Designing an antibody Fv against a Mycolicibacterium DUF4878 protein

A methionine on a helix, flexible and nonpolar, marks this site on the DUF4878 domain-containing protein from Mycolicibacterium. The site spans helices, strands and loops, and mixes hydrophobic side chains with arginines and glutamates.

Target sequence: MLIGRSHWSALIAMAGVLVACGPSGSSEDSPEHAVQRHIAAAKAGDVSALRSGTCGALAAMMQPRSDVEVRQEFASLYQAGPDVLSVDPESPGVKRTVTGHYTNATDLEISFTVEDRDGWKICEIRRGNGIFGPLPGPFEP

Starting antibody: VH: QVQLVQSGAEVKKPGASVKVSCKAFGYTFLGPYMHWVRQAPGQGLEWVGWINTNIDKTNYAQKFQGRVTMTRDTSISTAYMELSRLRSDDTAVYYCARSFLLDFPLEIWGQGTMVTVSS VL: DIQMTQSPSSVSASVGDRVTIACRASESIDNYLNWYQQRPGKAPQLLIYAASYLESGVPSRFSGSGSGTDFTLTINSLQPEDFATYYCQQTYSDPYTFGGGTKLEIK

Every structure and every change in binding here is computed, not measured. Antibody residues carry H: for the heavy chain or L: for the light, target residues have no prefix, and numbering is sequential along each chain. Each step makes one or more swaps in the baseline, the best design so far.

Step 1. Q: The starting antibody has no reliable placement on the target, so its contacts are unknown. What happens when H:Y27K in CDR-H1 and H:F104A in CDR-H3 trade aromatic rings for a positive charge and a methyl group?
A: Predicted binding is reduced, and the baseline stays. The variant cannot be placed reliably either, so no contacts explain the loss, and neither swap can be blamed alone.

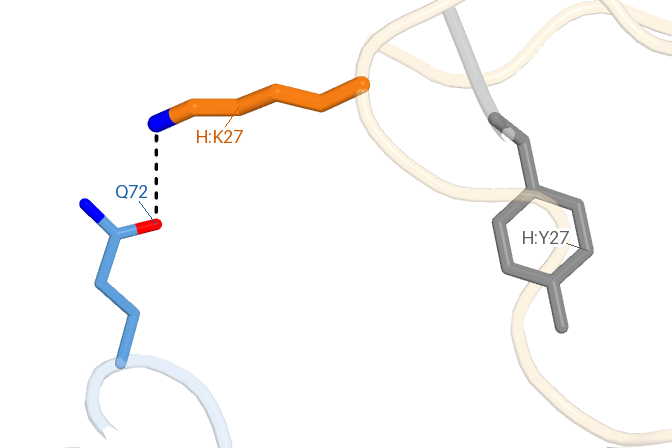
H:Y27K near Gln72, with the old binder laid onto the new pose, the old side chain gray, the new one orange and the target residue blue. Here and below, any dashes link polar atoms that lie close in one sampled model; the discussion ignores those that don't recur across predictions.

Step 2. Q: H:D56G removes an acidic side chain, its partners unknown, from CDR-H2. Does that matter?
A: Predicted binding is essentially unchanged, and the swap is not kept. H:Gly56 makes no consistent contact with the target, and the aspartate seems to contribute little in this background.

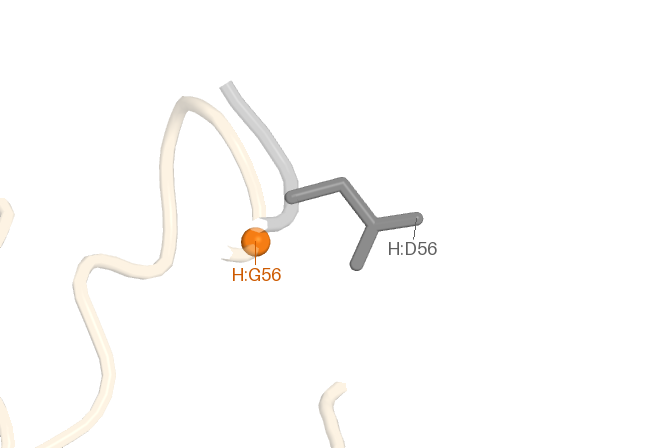
H:D56G, with no target residue close enough to be drawn.

Step 3. Q: H:Phe100 in CDR-H3 also has no assignable contacts. How does H:F100S, from a large nonpolar ring to a small polar group, fare?
A: It reduces predicted binding and is dropped. The pose stays uncertain, so the loss of useful hydrophobic surface is only a possible reason.

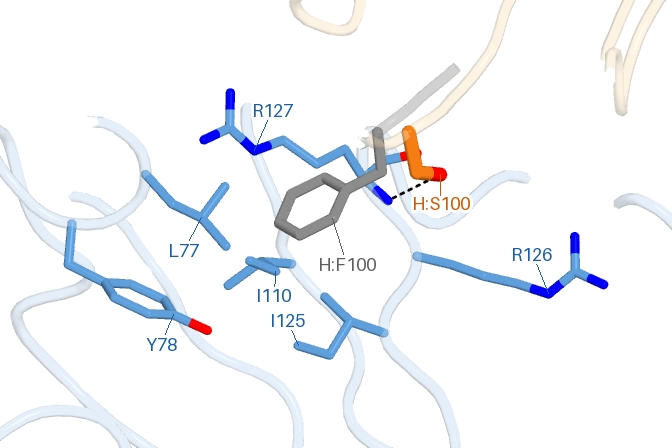
H:F100S among Leu77, Tyr78, Ile110, Ile125, Arg126 and Arg127.

Step 4. Q: What about H:F100Y, which keeps that ring and adds a hydroxyl?
A: Again predicted binding is reduced, and phenylalanine stays. No dependable pose emerges, but serine and tyrosine together suggest that this position dislikes polarity, whether the side chain is small or large.

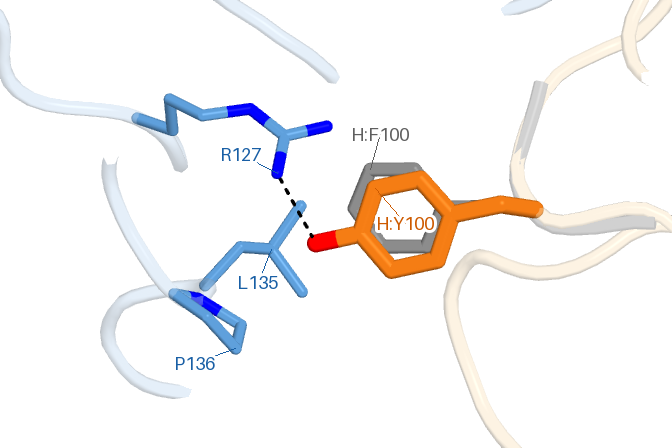
H:F100Y near Arg127, Leu135 and Pro136, with the old binder laid onto the new pose.

Step 5. Q: H:F100E and H:L106I put an acid and a beta-branched residue into CDR-H3, while L:N31W puts a bulky ring into CDR-L1. With the old contacts unknown, what follows?
A: The combination reduces predicted binding and is discarded. Its placement is unresolved. Glutamate fits the inferred dislike of polarity at H:100, though either companion swap could contribute.

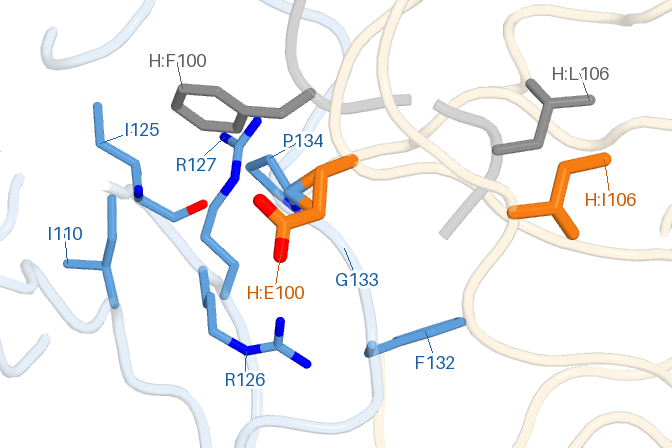
H:F100E and H:L106I, with target residues including Ile110, Ile125, Arg127 and Phe132.

Step 6. Q: H:G31Q gives a polar side chain to a CDR-H1 glycine whose target neighbours are unknown. What is the effect?
A: Predicted binding is probably reduced, and the baseline holds. Glycine may allow a loop shape that glutamine strains, but there is no trustworthy pose to support this.

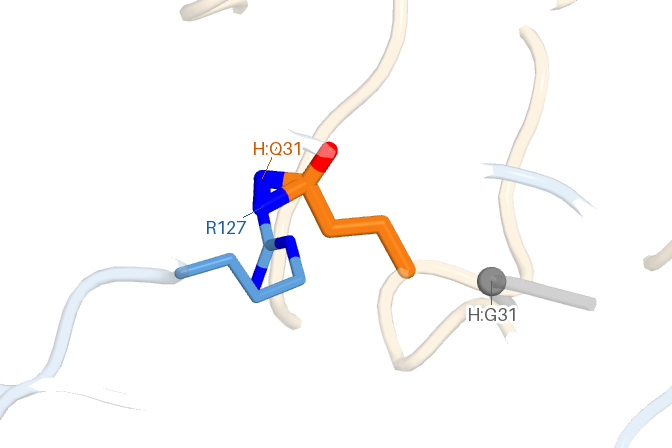
H:G31Q beside Arg127, with the old binder laid onto the new pose.

Step 7. Q: H:G31A and H:P32L replace the glycine-proline pair of CDR-H1, and L:Y49E makes a framework tyrosine acidic. None of the old residues has established contacts. How does the design respond?
A: With reduced predicted binding, so none is kept. An altered loop or a lost aromatic surface could be responsible, but the unsettled pose cannot distinguish them.

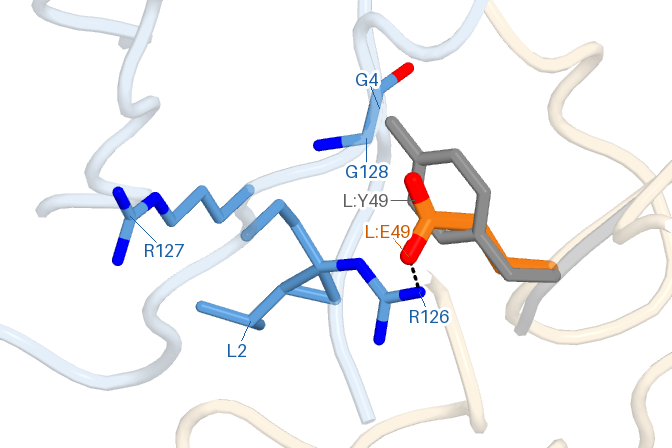
L:Y49E near Leu2, Gly4, Arg126, Arg127 and Gly128, with the old binder laid onto the new pose.

Step 8. Q: H:Y27N replaces a CDR-H1 ring with an amide, and H:N54Q lengthens an amide side chain in CDR-H2, both at positions without known partners. What results?
A: Predicted binding is about the same, and the baseline remains. H:Asn27 only grazes Asp107 and Leu108, while H:Gln54 brushes Ser76. Such glancing contacts probably offer too little to matter.

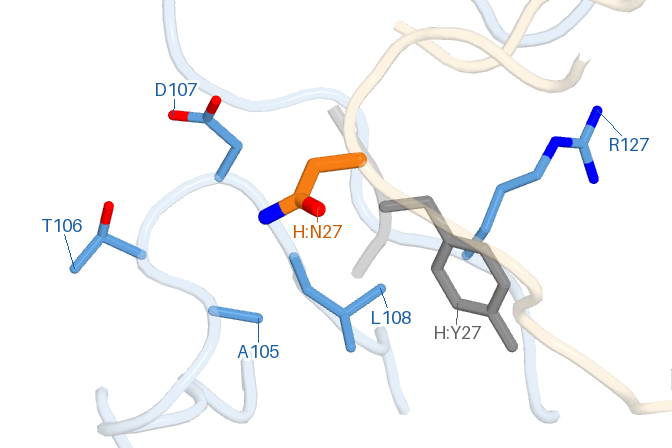
H:Y27N with Ala105, Thr106, Asp107, Leu108 and Arg127.

Step 9. Q: L:Y32L exchanges a CDR-L1 tyrosine, its contacts undetermined, for a smaller and wholly nonpolar side chain. What does that do?
A: Predicted binding is improved, and this design becomes the baseline. L:Leu32 rests against Met61 on the helix and Pro64 in the following loop. Both offer nonpolar surface, which leucine likely fits better than a longer ring tipped with a hydroxyl. The swap is made alone, so the gain belongs to it.

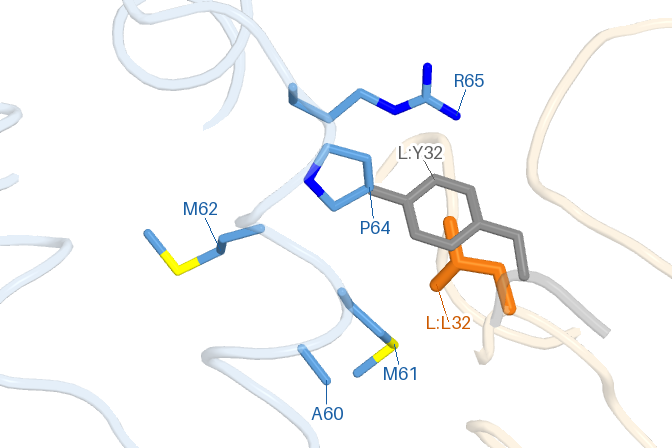
L:Y32L with Ala60, Met61, Met62, Pro64 and Arg65.

Step 10. Q: In this baseline H:Phe100 lies against Leu77, Ile110, Ile125 and Arg127, while L:Asp30 in CDR-L1 just reaches Pro64. What comes of H:F100L with L:D30P?
A: The pair improves predicted binding, and both are carried forward. The pose shifts: H:Leu100 sits against Ile125, L:Pro30 makes fuller contact with Pro64, and L:Tyr92 now leans on Arg65. Proline plausibly suits the nonpolar ring of Pro64 better than a carboxylate does, while leucine keeps H:100 hydrophobic, unlike the earlier replacements. The share due to each swap is unknown.

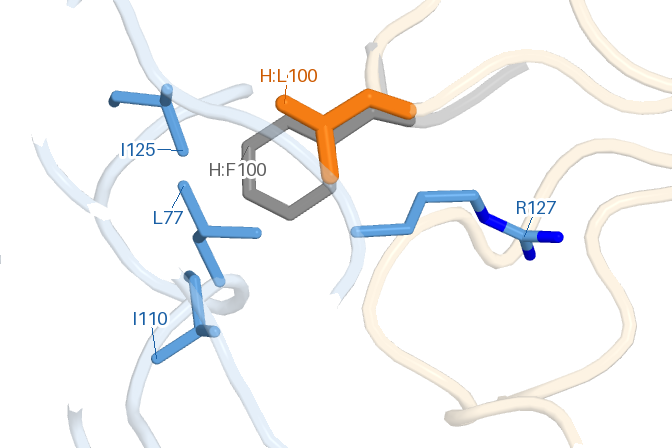
H:F100L with Leu77, Ile110, Ile125 and Arg127.

Step 11. Q: H:Thr28 in CDR-H1 skims Leu108, while H:Glu107 in CDR-H3 and L:Tyr96 in CDR-L3 have no lasting target contact. How do H:T28S, H:E107D and L:Y96R fare together?
A: Predicted binding is improved, and all three join the baseline. H:Ser28 lightly meets Leu108 and Arg127, H:Asp107 still has no steady partner, and L:Arg96 lies near the like charge of Arg65. As the pose shifts, H:Pro32 settles against Arg127, while Arg65 loses its packing with H:Asp103 and its hydrogen bond to the backbone of L:Thr91. The swapped residues' own contacts do not explain the gain, which may come from the repositioning.

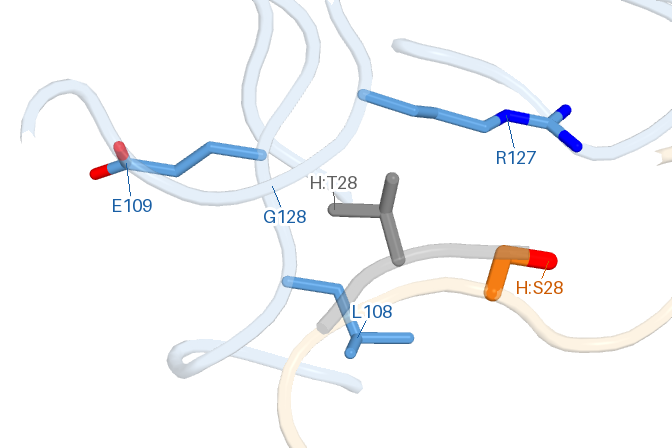
H:T28S with Leu108, Glu109, Arg127 and Gly128.

Step 12. Q: H:Tyr33 in CDR-H1 both lies against Glu73 and hydrogen-bonds to it. What if H:Y33K offers that glutamate a positive charge?
A: Predicted binding is reduced, so tyrosine stays. H:Lys33 does form a salt bridge with Glu73, L:Gln37 gains contact with Phe132, and the L:Thr91 backbone bond to Arg65 returns. The ring's combined packing and hydrogen bonding are probably worth more than a charge pair that must shed water and immobilize a flexible lysine.

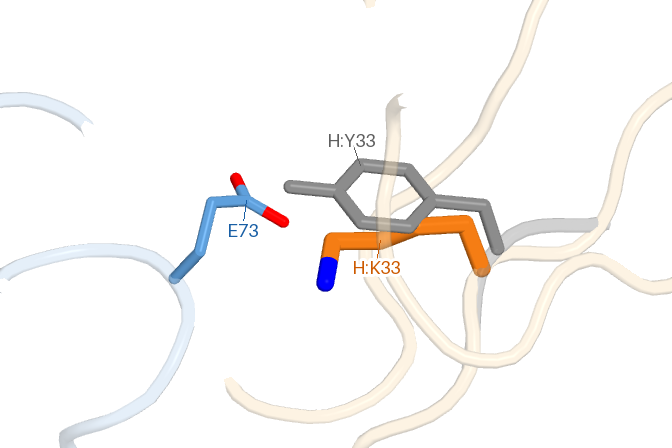
H:Y33K beside Glu73.

Step 13. Q: H:Thr53 in CDR-H2 has no regular target partner, H:Asp103 in CDR-H3 forms a salt bridge with Arg65, and L:Pro30 rests on Pro64. What follows from H:T53L, H:D103S and L:P30G?
A: Together they reduce predicted binding and are set aside. H:Leu53 finds no steady contact, H:Ser103 touches Arg65 without pairing its charge, and L:Gly30 scarcely reaches Pro64. The pose also moves, taking H:Pro32 off Arg127 and undoing the packing and hydrogen bond of H:Tyr33 with Glu73. The lost salt bridge and proline surface are likely causes, though neither is isolated.

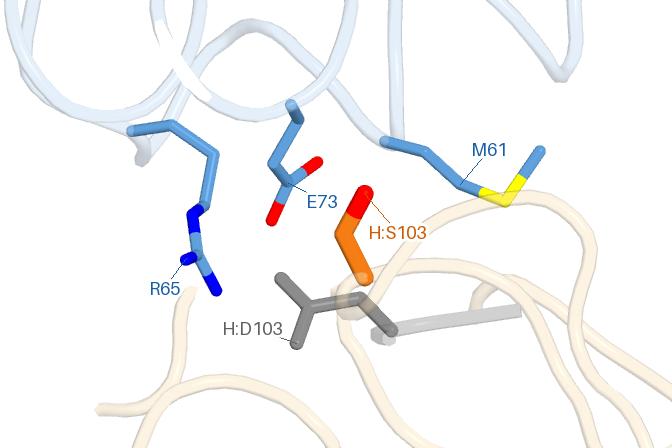
H:D103S with Met61, Arg65 and Glu73.

Step 14. Q: H:Leu106 in CDR-H3 makes no persistent contact with the target. What does enlarging it through H:L106F do?
A: It leaves predicted binding effectively unchanged and is not adopted. H:Phe106 does not engage the target either. H:Pro32 loses its contact with Arg127, which suggests that this contact is not decisive alone.

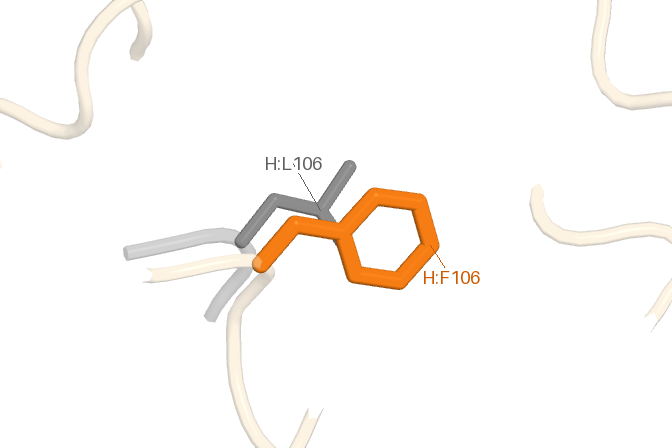
H:L106F, with no target residue near enough to be drawn.

The best design is the one from step 11, carrying H:T28S, H:F100L, H:E107D, L:D30P, L:Y32L and L:Y96R. Its predicted binding is greatly improved over the start, and its interface is modelled with moderate confidence.

Final antibody: VH: QVQLVQSGAEVKKPGASVKVSCKAFGYSFLGPYMHWVRQAPGQGLEWVGWINTNIDKTNYAQKFQGRVTMTRDTSISTAYMELSRLRSDDTAVYYCARSLLLDFPLDIWGQGTMVTVSS VL: DIQMTQSPSSVSASVGDRVTIACRASESIPNLLNWYQQRPGKAPQLLIYAASYLESGVPSRFSGSGSGTDFTLTINSLQPEDFATYYCQQTYSDPRTFGGGTKLEIK

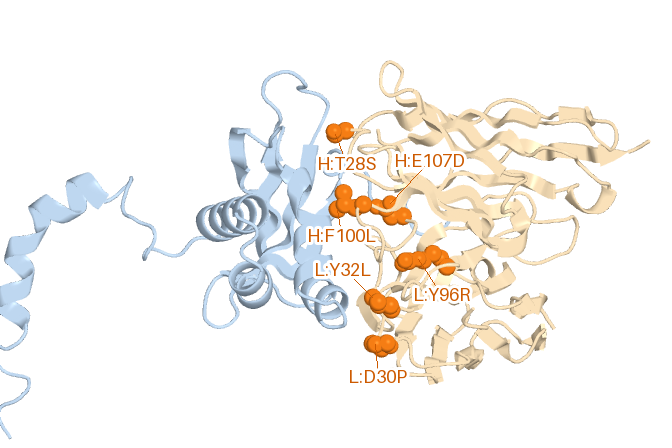
The whole final complex, with the target pale blue, the binder pale orange and the side chains that differ from the start as orange spheres.

The predictions favor nonpolar cover for Met61 and Pro64. Leucine at L:32 has the clearest support, and proline at L:30 is supported only in combination with other swaps. In the final model H:Phe104 covers Leu58 and Met61, L:Tyr49 lies on Ala57 and Met61 while hydrogen-bonding to Glu124, and L:Tyr53 and L:Asn31 meet the same helix around Ala60. They also favor a hydrophobic residue at H:100, where leucine ends up against Leu77, Ile125 and Arg127, with neighbouring H:Leu101 against Glu73 and Phe74.

Among polar contacts, the predictions favor tyrosine at H:33 facing Glu73 and, less certainly, aspartate at H:103 facing Arg65. The modelled salt bridge from L:Glu55 to Arg126 and the hydrogen bonds from H:Arg98 and the H:Leu30 backbone to Arg127 are untested by swaps. The changes to avoid are polar or charged residues at H:100, lysine in place of the H:33 ring, a return to tyrosine at L:32, and probably trimming H:Asp103 and L:Pro30 together.